Substitutions in a nanobody designed against arsenate reductase

The target was arsenate reductase from Cysteiniphilum, or possibly one domain of it.

Target sequence: MYRLYHNPRCSKSRAAFEFLTQNNYDVEVIEYLNTPLSQADILRISEKLTVAKHMLIRSGDDDFKALNINDVEKLSDSEIAEILVKTPKLMQRPILETTAKAAIARPLEDMIAILE

Starting nanobody: QVQLVESGGGSVQAGGSLRLSCAASGTTFSDYVMGWFRQAPGKEREGVAALSDKRGLTYYADSVKGRFTVSLDNAKNTVYLQMNSLKPEDTALYYCAAREIIRADSSHSQPTYYWGQGTQVTVSA

Predicted structure:
């Protein structure tokens, strides 16, 4: 069972969804802006990533810049989760979560690389 | 280790066709998602097409669906991008890329990308 953390207003998120459905993957779609993730959810996703965990944060977003965090790379897993629980729009998307791995589909090839 | 060399770029009129080639060395395609990307001046690089041979998966960006076809020749260790019905908007530097497939039991901490040098495609109106 795969989970896709999805924002339908995001073109890259739509591309990931379309790719998965066209290739007959059984995917639970989670619109995380409407159904907020828990801290446990974010920590679970973070543990499955193969890239630096701060990549979960849209650090170029003005709302993130307003937090005045000088070095996003030094944030702990729990600090990242706290930010994203409080402000879900700051979570990077789309994210594919499998049983063992997670990937940010930017570019889409990163998602394809973890598919079974 | 992995080296990718693109060729086949050039100038064509709108409606024309080109075939890009990406010769790979130092690997086999079964370990990688092979992708084509493009970058026009002043724009971000974008994914155009991708292929995972082992899984039989292909991807095309909406802007190129029905016009572009990605394929491979395992004997020549070469990936192709057939580009038909070219438009001026397709003008860009085109790159081949190899993205390492991550197995479920892998402890990989950093995804590896290999990139070619790019080949220019110019489509005149």
């Amino acid at each position: 069972m795969y989970r896709l953390y999805h924002n339908p207003r995001c073109s890259k998120s739509r591309a990931a969804f379309e790719f998965l459905t066209q290739n007959n993957y059984d995917v639970e779609v989670i619109e995380y802006l409407n159904t907020p993730l828990s801290q446990a959810d974010i920590l679970r996703i973070s543990e499955k990533l193969t890239v630096a965990k701060h990549m979960l944060i849209r650090s170029g977003d003005d709302d993130f810049k307003a937090l005045n965090i000088n070095d996003v790379e030094k944030l702990s897993d729990s600090e990242i989760a706290e930010i994203l629980v409080k402000t879900p729009k700051l979570m990077q998307r789309p994210i594919l979560e499998t049983t063992a791995k997670a990937a940010i589909a930017r570019p889409l090839e990163d998602m394809i690389a973890i598919l079974e | 280790q992995v080296q990718l060399v693109e060729s086949g770029g050039g100038s064509v009129q709108a409606g024309g066709s080109l075939r890009l080639s990406c010769a790979a060395s130092g690997t086999t395609f079964s370990d990688y998602v092979m992708g084509w990307f493009r970058q026009a001046p002043g724009k971000e690089r974008e994914g155009v097409a991708a292929l995972s041979d082992k899984r039989g998966l292909t991807y095309y960006a909406d802007s190129v669906k029905g016009r572009f076809t990605v394929s491979l020749d395992n004997a020549k260790n070469t990936v192709y991008l057939q580009m038909n019905s070219l438009k001026p908007e397709d003008t860009a530097l085109y790159y081949c890329a190899a993205r390492e497939i991550i197995r479920a039991d892998s402890s990989h901490s950093q995804p590896t990308y290999y990139w070619g040098q790019g080949t220019q495609v110019t489509v005149s109106a």

The site centered on the target's C-terminal helix, which offered acidic Glu109 and Asp110 beside nonpolar Leu108, Ile112 and Ala113. Target Phe19 and Asn23 faced the binder's CDR2, while target loop residues Thr50, Val51 and Lys101 faced CDR3.

All structures and changes in binding described here were computed, not measured. Numbering runs sequentially along each chain instead of following an antibody scheme. Each round's substitutions were made in the incumbent, meaning the best nanobody so far.

1. With L57M and S109D, predicted affinity went down. In CDR2, Met57 kept leucine's contacts with target Phe19 and Asn23 and also reached target Tyr25 and Leu115. In CDR3, Asp109 only grazed the target, as serine had. The contacts did not explain the decline, and the starting design remained the incumbent.

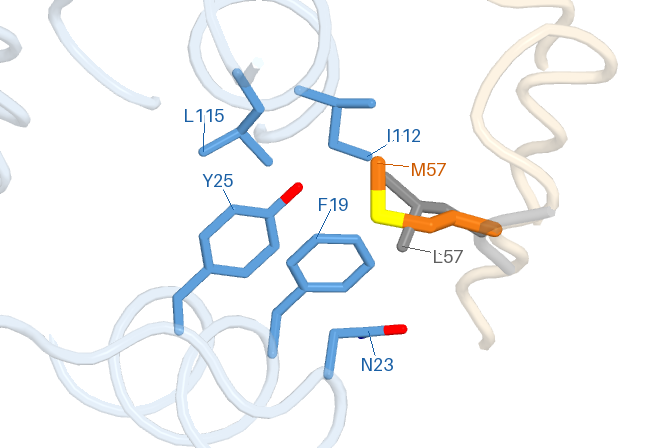
L57M beside target Phe19, Asn23, Tyr25 and Leu115, with the old side chain gray, the new one orange and target residues blue. Only one of the repeated predictions is pictured each time, with dashes for its possible hydrogen bonds; the text counts only contacts that most of the models share.

2. Once S52D and P111A were made, the modelled interaction stayed about the same. Position 52 in CDR2 brushed target Ile112 as either serine or aspartate. In CDR3, Ala111 gave up proline's packing against target Val51 and only skimmed target Thr50, suggesting that this packing was dispensable. Neither substitution was kept.

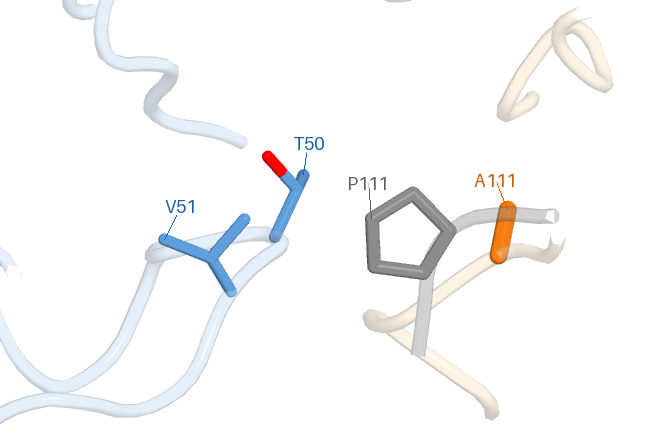
P111A with target Thr50 and Val51.

3. The consequence of R99Y and S109Y was worse predicted binding, so both were dropped. In CDR3, Arg99 had formed a salt bridge with target Asp110. Tyrosine lay against target Pro107, Glu109 and Asp110 but offered those acids no countercharge. Binder Tyr109 remained peripheral, and binder Ile102 lost its packing with target Thr50. Either loss may have mattered.

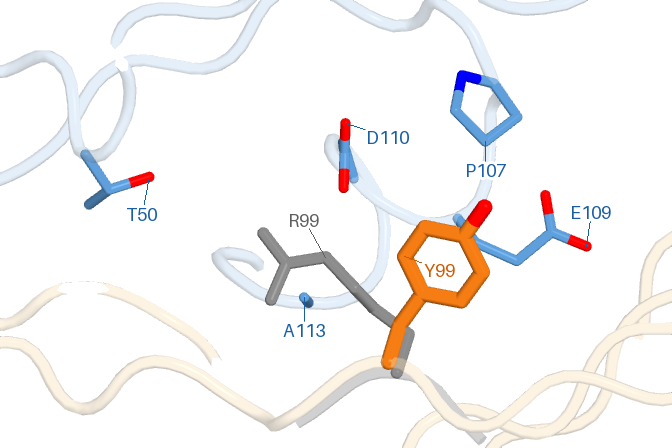
R99Y among target Pro107, Glu109, Asp110 and Ala113.

4. The thing to know about E100D and Y113H is that they weakened the predicted interaction. Both sat in CDR3, where position 100 hardly met the target in either form. Tyr113 had packed against target Asp110 and hydrogen-bonded to it, whereas the shorter histidine scarcely reached it. That seemed the likelier cause, and the incumbent stood.

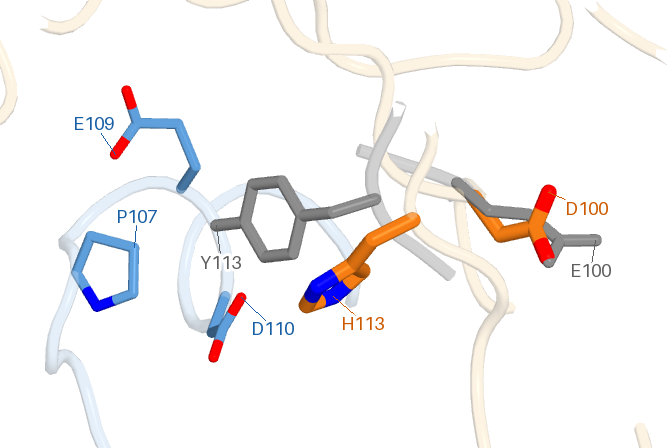
Y113H and E100D near target Pro107, Glu109 and Asp110.

5. With Y59V and R103K, computed affinity fell sharply, and the pair was discarded. In CDR2, Val59 retained tyrosine's contacts with target Phe19 and Leu108 and added target Ile112. In CDR3, Lys103 only grazed target Lys101, like the arginine before it. The contacts showed no obvious loss, though valine may have filled this nonpolar patch less well than an aromatic ring.

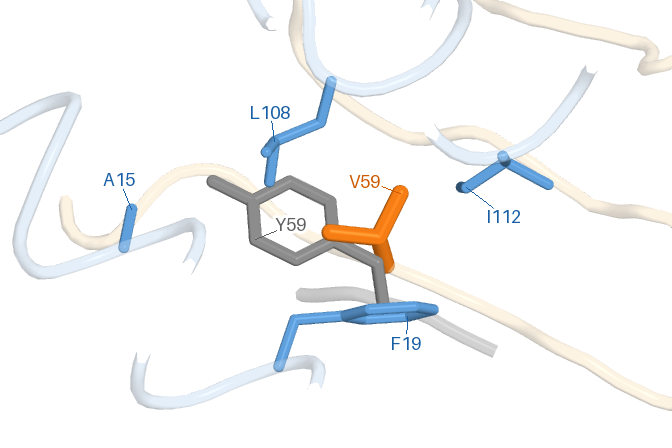
Y59V against target Phe19, Leu108 and Ile112.

6. Once A104W and S106E were made, the predicted interaction was badly undermined. The variant could not be placed reliably and was set aside. In the incumbent's CDR3, Ala104 had sat near target Ala100, Lys101 and Glu116, and the backbone of Ser106 had hydrogen-bonded to target Lys101. Added bulk or negative charge may have disturbed this stretch of the loop.

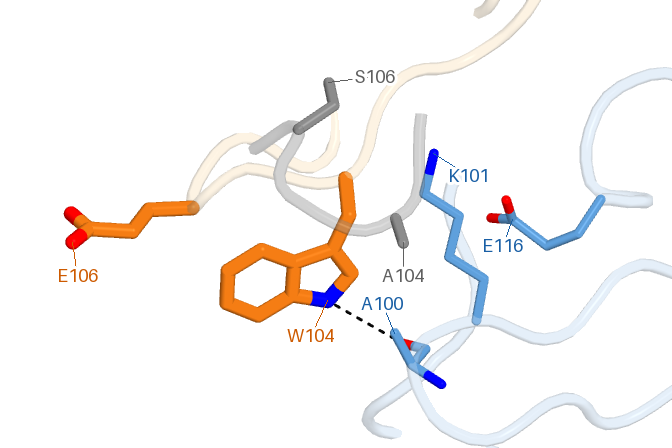
A104W and S106E with target Ala100, Lys101 and Glu116.

7. For S52N and S107P, the result was improved predicted binding. Where serine had only brushed target Ile112, the longer Asn52 packed against it and hydrogen-bonded to its backbone. Pro107 came just within reach of target Lys101 and may have stiffened CDR3. Binder Leu57 and Tyr59 gained packing with target Leu115 and Ile112, respectively, although binder Arg55 lost its hydrogen bond to the target Leu115 backbone. A snugger CDR2 was a plausible explanation, and both substitutions entered the incumbent.

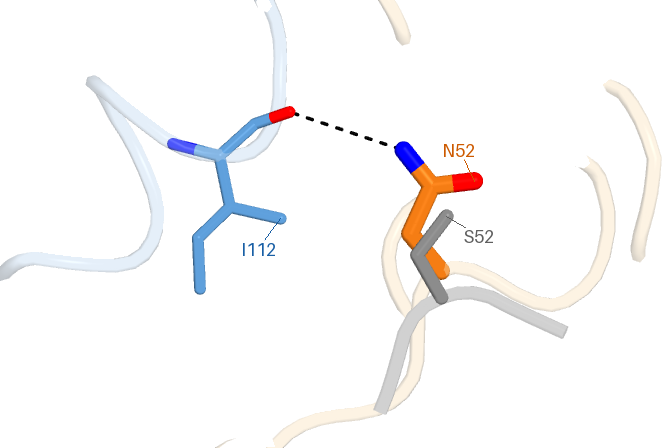
S52N beside target Ile112.

8. R55N and P107I turned out to weaken the modelled interaction and were not kept. In CDR2, Arg55 now rested against target Glu116, while its replacement made only glancing contacts. Ile107 found no steady partner. Despite some packing gained elsewhere, binder Asn52 lost its packing with target Ile112 and binder Ser106 its hydrogen bond to target Lys101, suggesting that both loops had shifted.

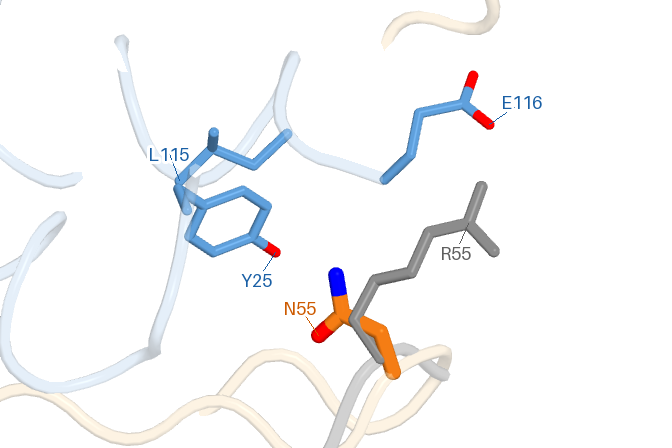
R55N near target Tyr25, Leu115 and Glu116.

9. With R55E and I101V, predicted affinity dropped steeply, and no dependable binding geometry emerged. Glutamate put a negative charge where arginine had touched target Glu116, so repulsion was a reasonable suspect. Ile101 in CDR3 had only skimmed target Ala113, though it could have helped shape the loop. The incumbent was unchanged.

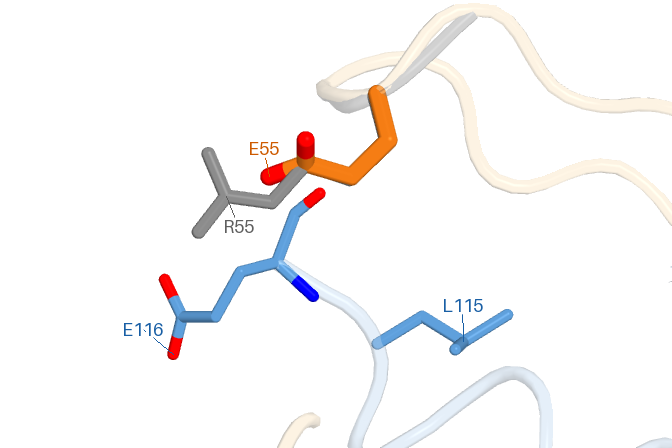
R55E laid onto the earlier design's pose, with target Leu115 and Glu116.

10. Once R99Y and Y113M were made, the computed interaction was far weaker, with no trustworthy pose, and both were rejected. Binder Arg99 had formed a salt bridge with target Asp110, and binder Tyr113 a hydrogen bond to it. Replacing both partners at once probably left that carboxylate poorly satisfied, particularly as methionine's side chain has no hydrogen-bond donor.

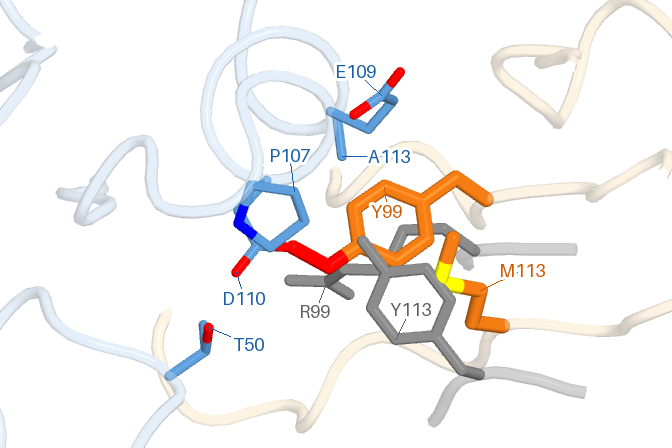
R99Y and Y113M around target Pro107, Glu109 and Asp110.

11. The consequence of I102V and Y113D was much worse predicted binding. In CDR3, Val102 kept the backbone hydrogen bond with target Ala113 and the packing with target Lys101 and Ile114, but lost target Thr50. Binder Asp113 lost tyrosine's hydrogen bond to target Asp110 and may have been repelled by that acid. Neither was carried forward.

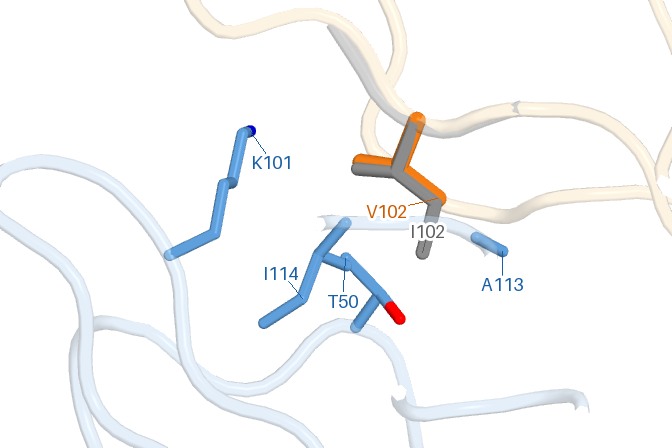
I102V among target Thr50, Lys101, Ala113 and Ile114.

12. The point about R55N and T58S is that they weakened the predicted interaction. Asn55 traded arginine's contact with target Glu116 for a hydrogen bond to the target Leu115 backbone, while position 58 in CDR2 still only grazed target Phe19. Binder Asn52, however, lost both its hydrogen bond and its packing with target Ile112, which may have outweighed the gain. The incumbent stayed.

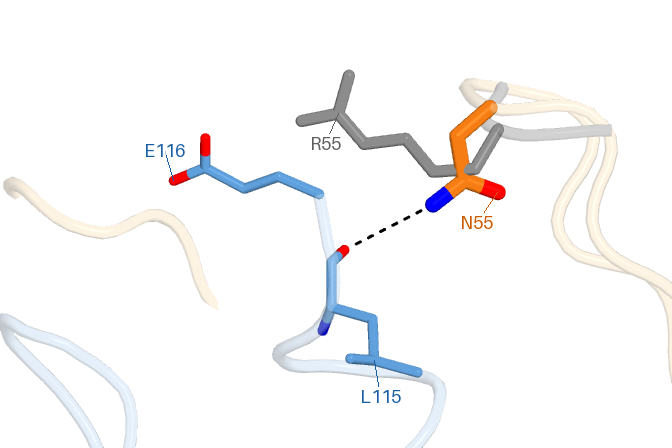
R55N with target Leu115 and Glu116.

13. With H108S and P111L, predicted affinity went up. Pro111 had simply rested against target Thr50. Leu111 kept that contact, added a backbone-to-backbone hydrogen bond with it and also packed against target Asp110. Unlike proline, leucine has a backbone NH and more freedom to turn, either of which could have enabled the bond. Nearby Ser108 only brushed target Lys101, though its share was not isolated. Both were adopted, despite binder Ile102 losing its packing with target Ile114.

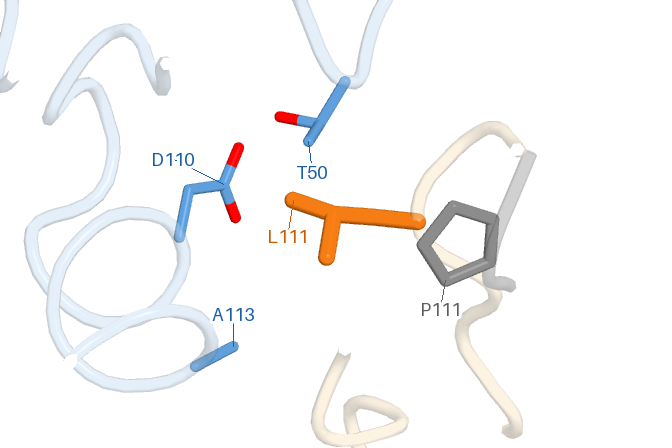
P111L beside target Thr50, Asp110 and Ala113.

14. Once L57Y and Y59R were made, the modelled interaction was severely undermined, leaving no reliable pose. Binder Leu57 and Tyr59 had together covered target Phe19, Asn23, Leu108, Ile112 and Leu115. A charged arginine probably suited this largely greasy surface poorly, and the larger Tyr57 may have crowded it. Both were dropped.

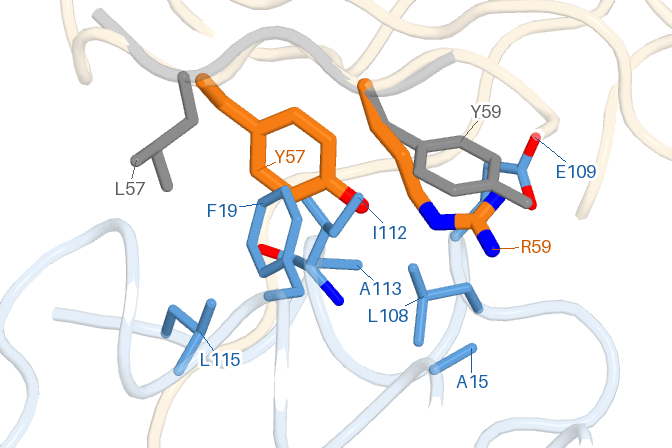
Y59R and L57Y laid onto the earlier design's pose, with target Phe19, Leu108, Ile112 and Leu115.

15. For T58D and R99Q, predicted binding held roughly level. Asp58 stayed at the fringe of target Phe19, as threonine had. Gln99 replaced the salt bridge to target Asp110 with a hydrogen bond and still lay against target Ala113, suggesting that a neutral polar group could stand in for the charge. The incumbent was retained.

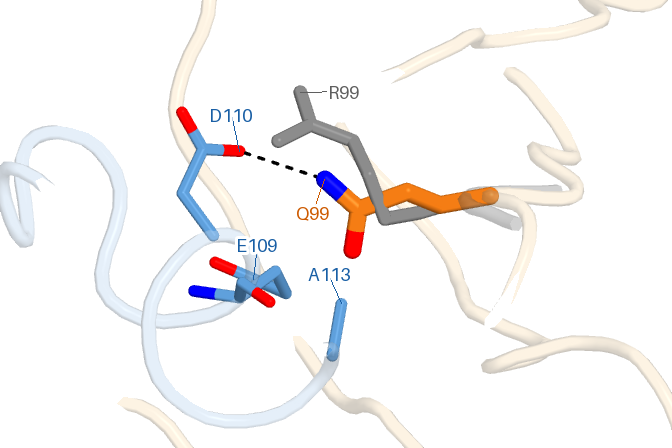
R99Q near target Glu109, Asp110 and Ala113.

16. R55A and R99N turned out to strengthen the predicted interaction, and both were kept. Asn99 gave up arginine's contacts with target Asp110 and Ala113 and hydrogen-bonded to the backbone of target Glu109. Ala55 largely withdrew from target Glu116, while binder Leu57 gained packing with target Tyr25. Shedding two long, flexible side chains may have let the loops settle, but neither substitution could be credited alone.

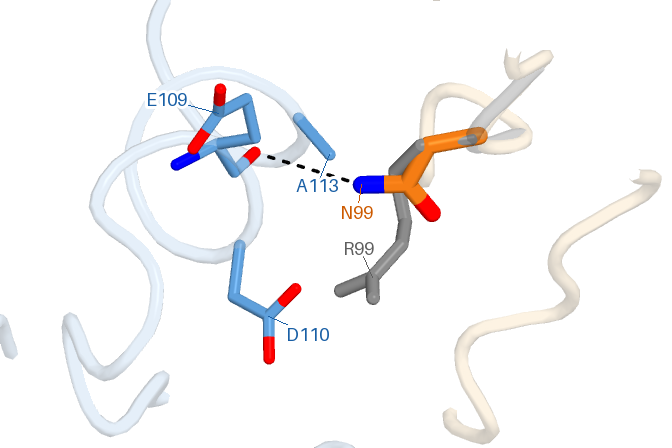
R99N near target Glu109, Asp110 and Ala113.

17. With V33I and I102V, computed affinity went far down, and neither was kept. In CDR1, Ile33 touched target Ile112 and Ala113 just as valine had, but binder Asn52 lost its packing with target Ile112, perhaps through crowding. Val102 kept its backbone hydrogen bond and gained target Ile114, yet again lost target Thr50.

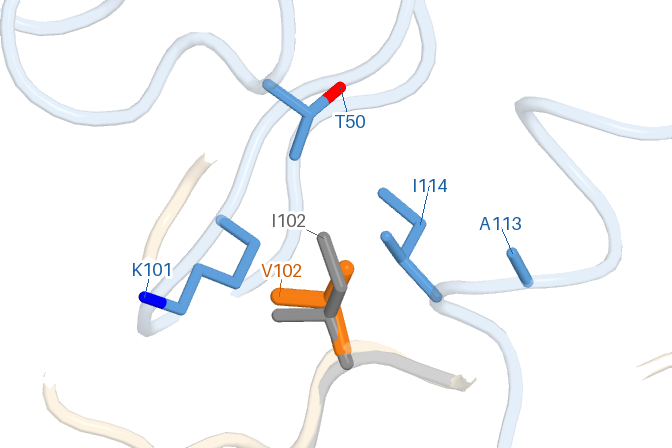
I102V with target Thr50, Lys101, Ala113 and Ile114.

The best design came from round 16 and carried S52N, R55A, R99N, S107P, H108S and P111L. It was predicted to bind far better than the start, with a confidently modelled interface.

Final nanobody: QVQLVESGGGSVQAGGSLRLSCAASGTTFSDYVMGWFRQAPGKEREGVAALNDKAGLTYYADSVKGRFTVSLDNAKNTVYLQMNSLKPEDTALYYCAANEIIRADSPSSQLTYYWGQGTQVTVSA

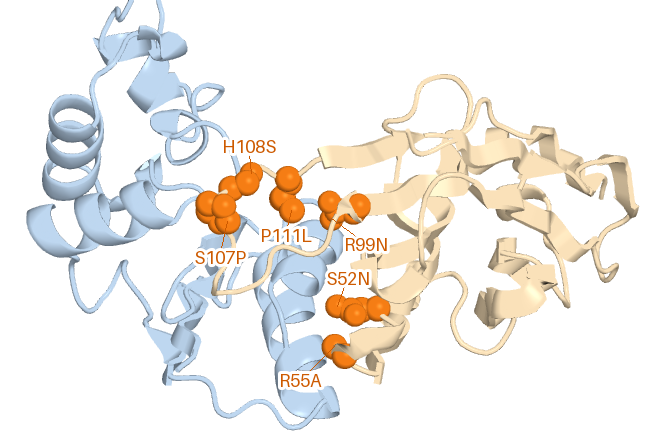
The final complex, with the target pale blue, the binder pale orange and side chains that differ from the start as orange spheres.

On the target's nonpolar patch around Phe19, Leu108, Ile112 and Ala113, the predictions favored binder Val33, Leu57 and aromatic Tyr59, with framework Phe37 and Ala50 resting against target Glu109. They also favored short amides able to reach the helix backbone: binder Asn52 at target Ile112 and binder Asn99 at target Glu109. Elsewhere in CDR3, they favored aliphatic Ile102 and Leu111 against target Thr50, each anchored by a backbone hydrogen bond, along with Ser106 at target Lys101 and the Tyr113 hydroxyl as a partner for target Asp110.

Because substitutions came in pairs, the cautions are inferences. The predictions disfavored variants with an acid at binder position 55, 106 or 113, tyrosine at 99, a shortened side chain at 102, or any tested replacement for Leu57, Tyr59 or Tyr113. They favored a close fit and well-placed hydrogen bonds, even at the cost of a salt bridge.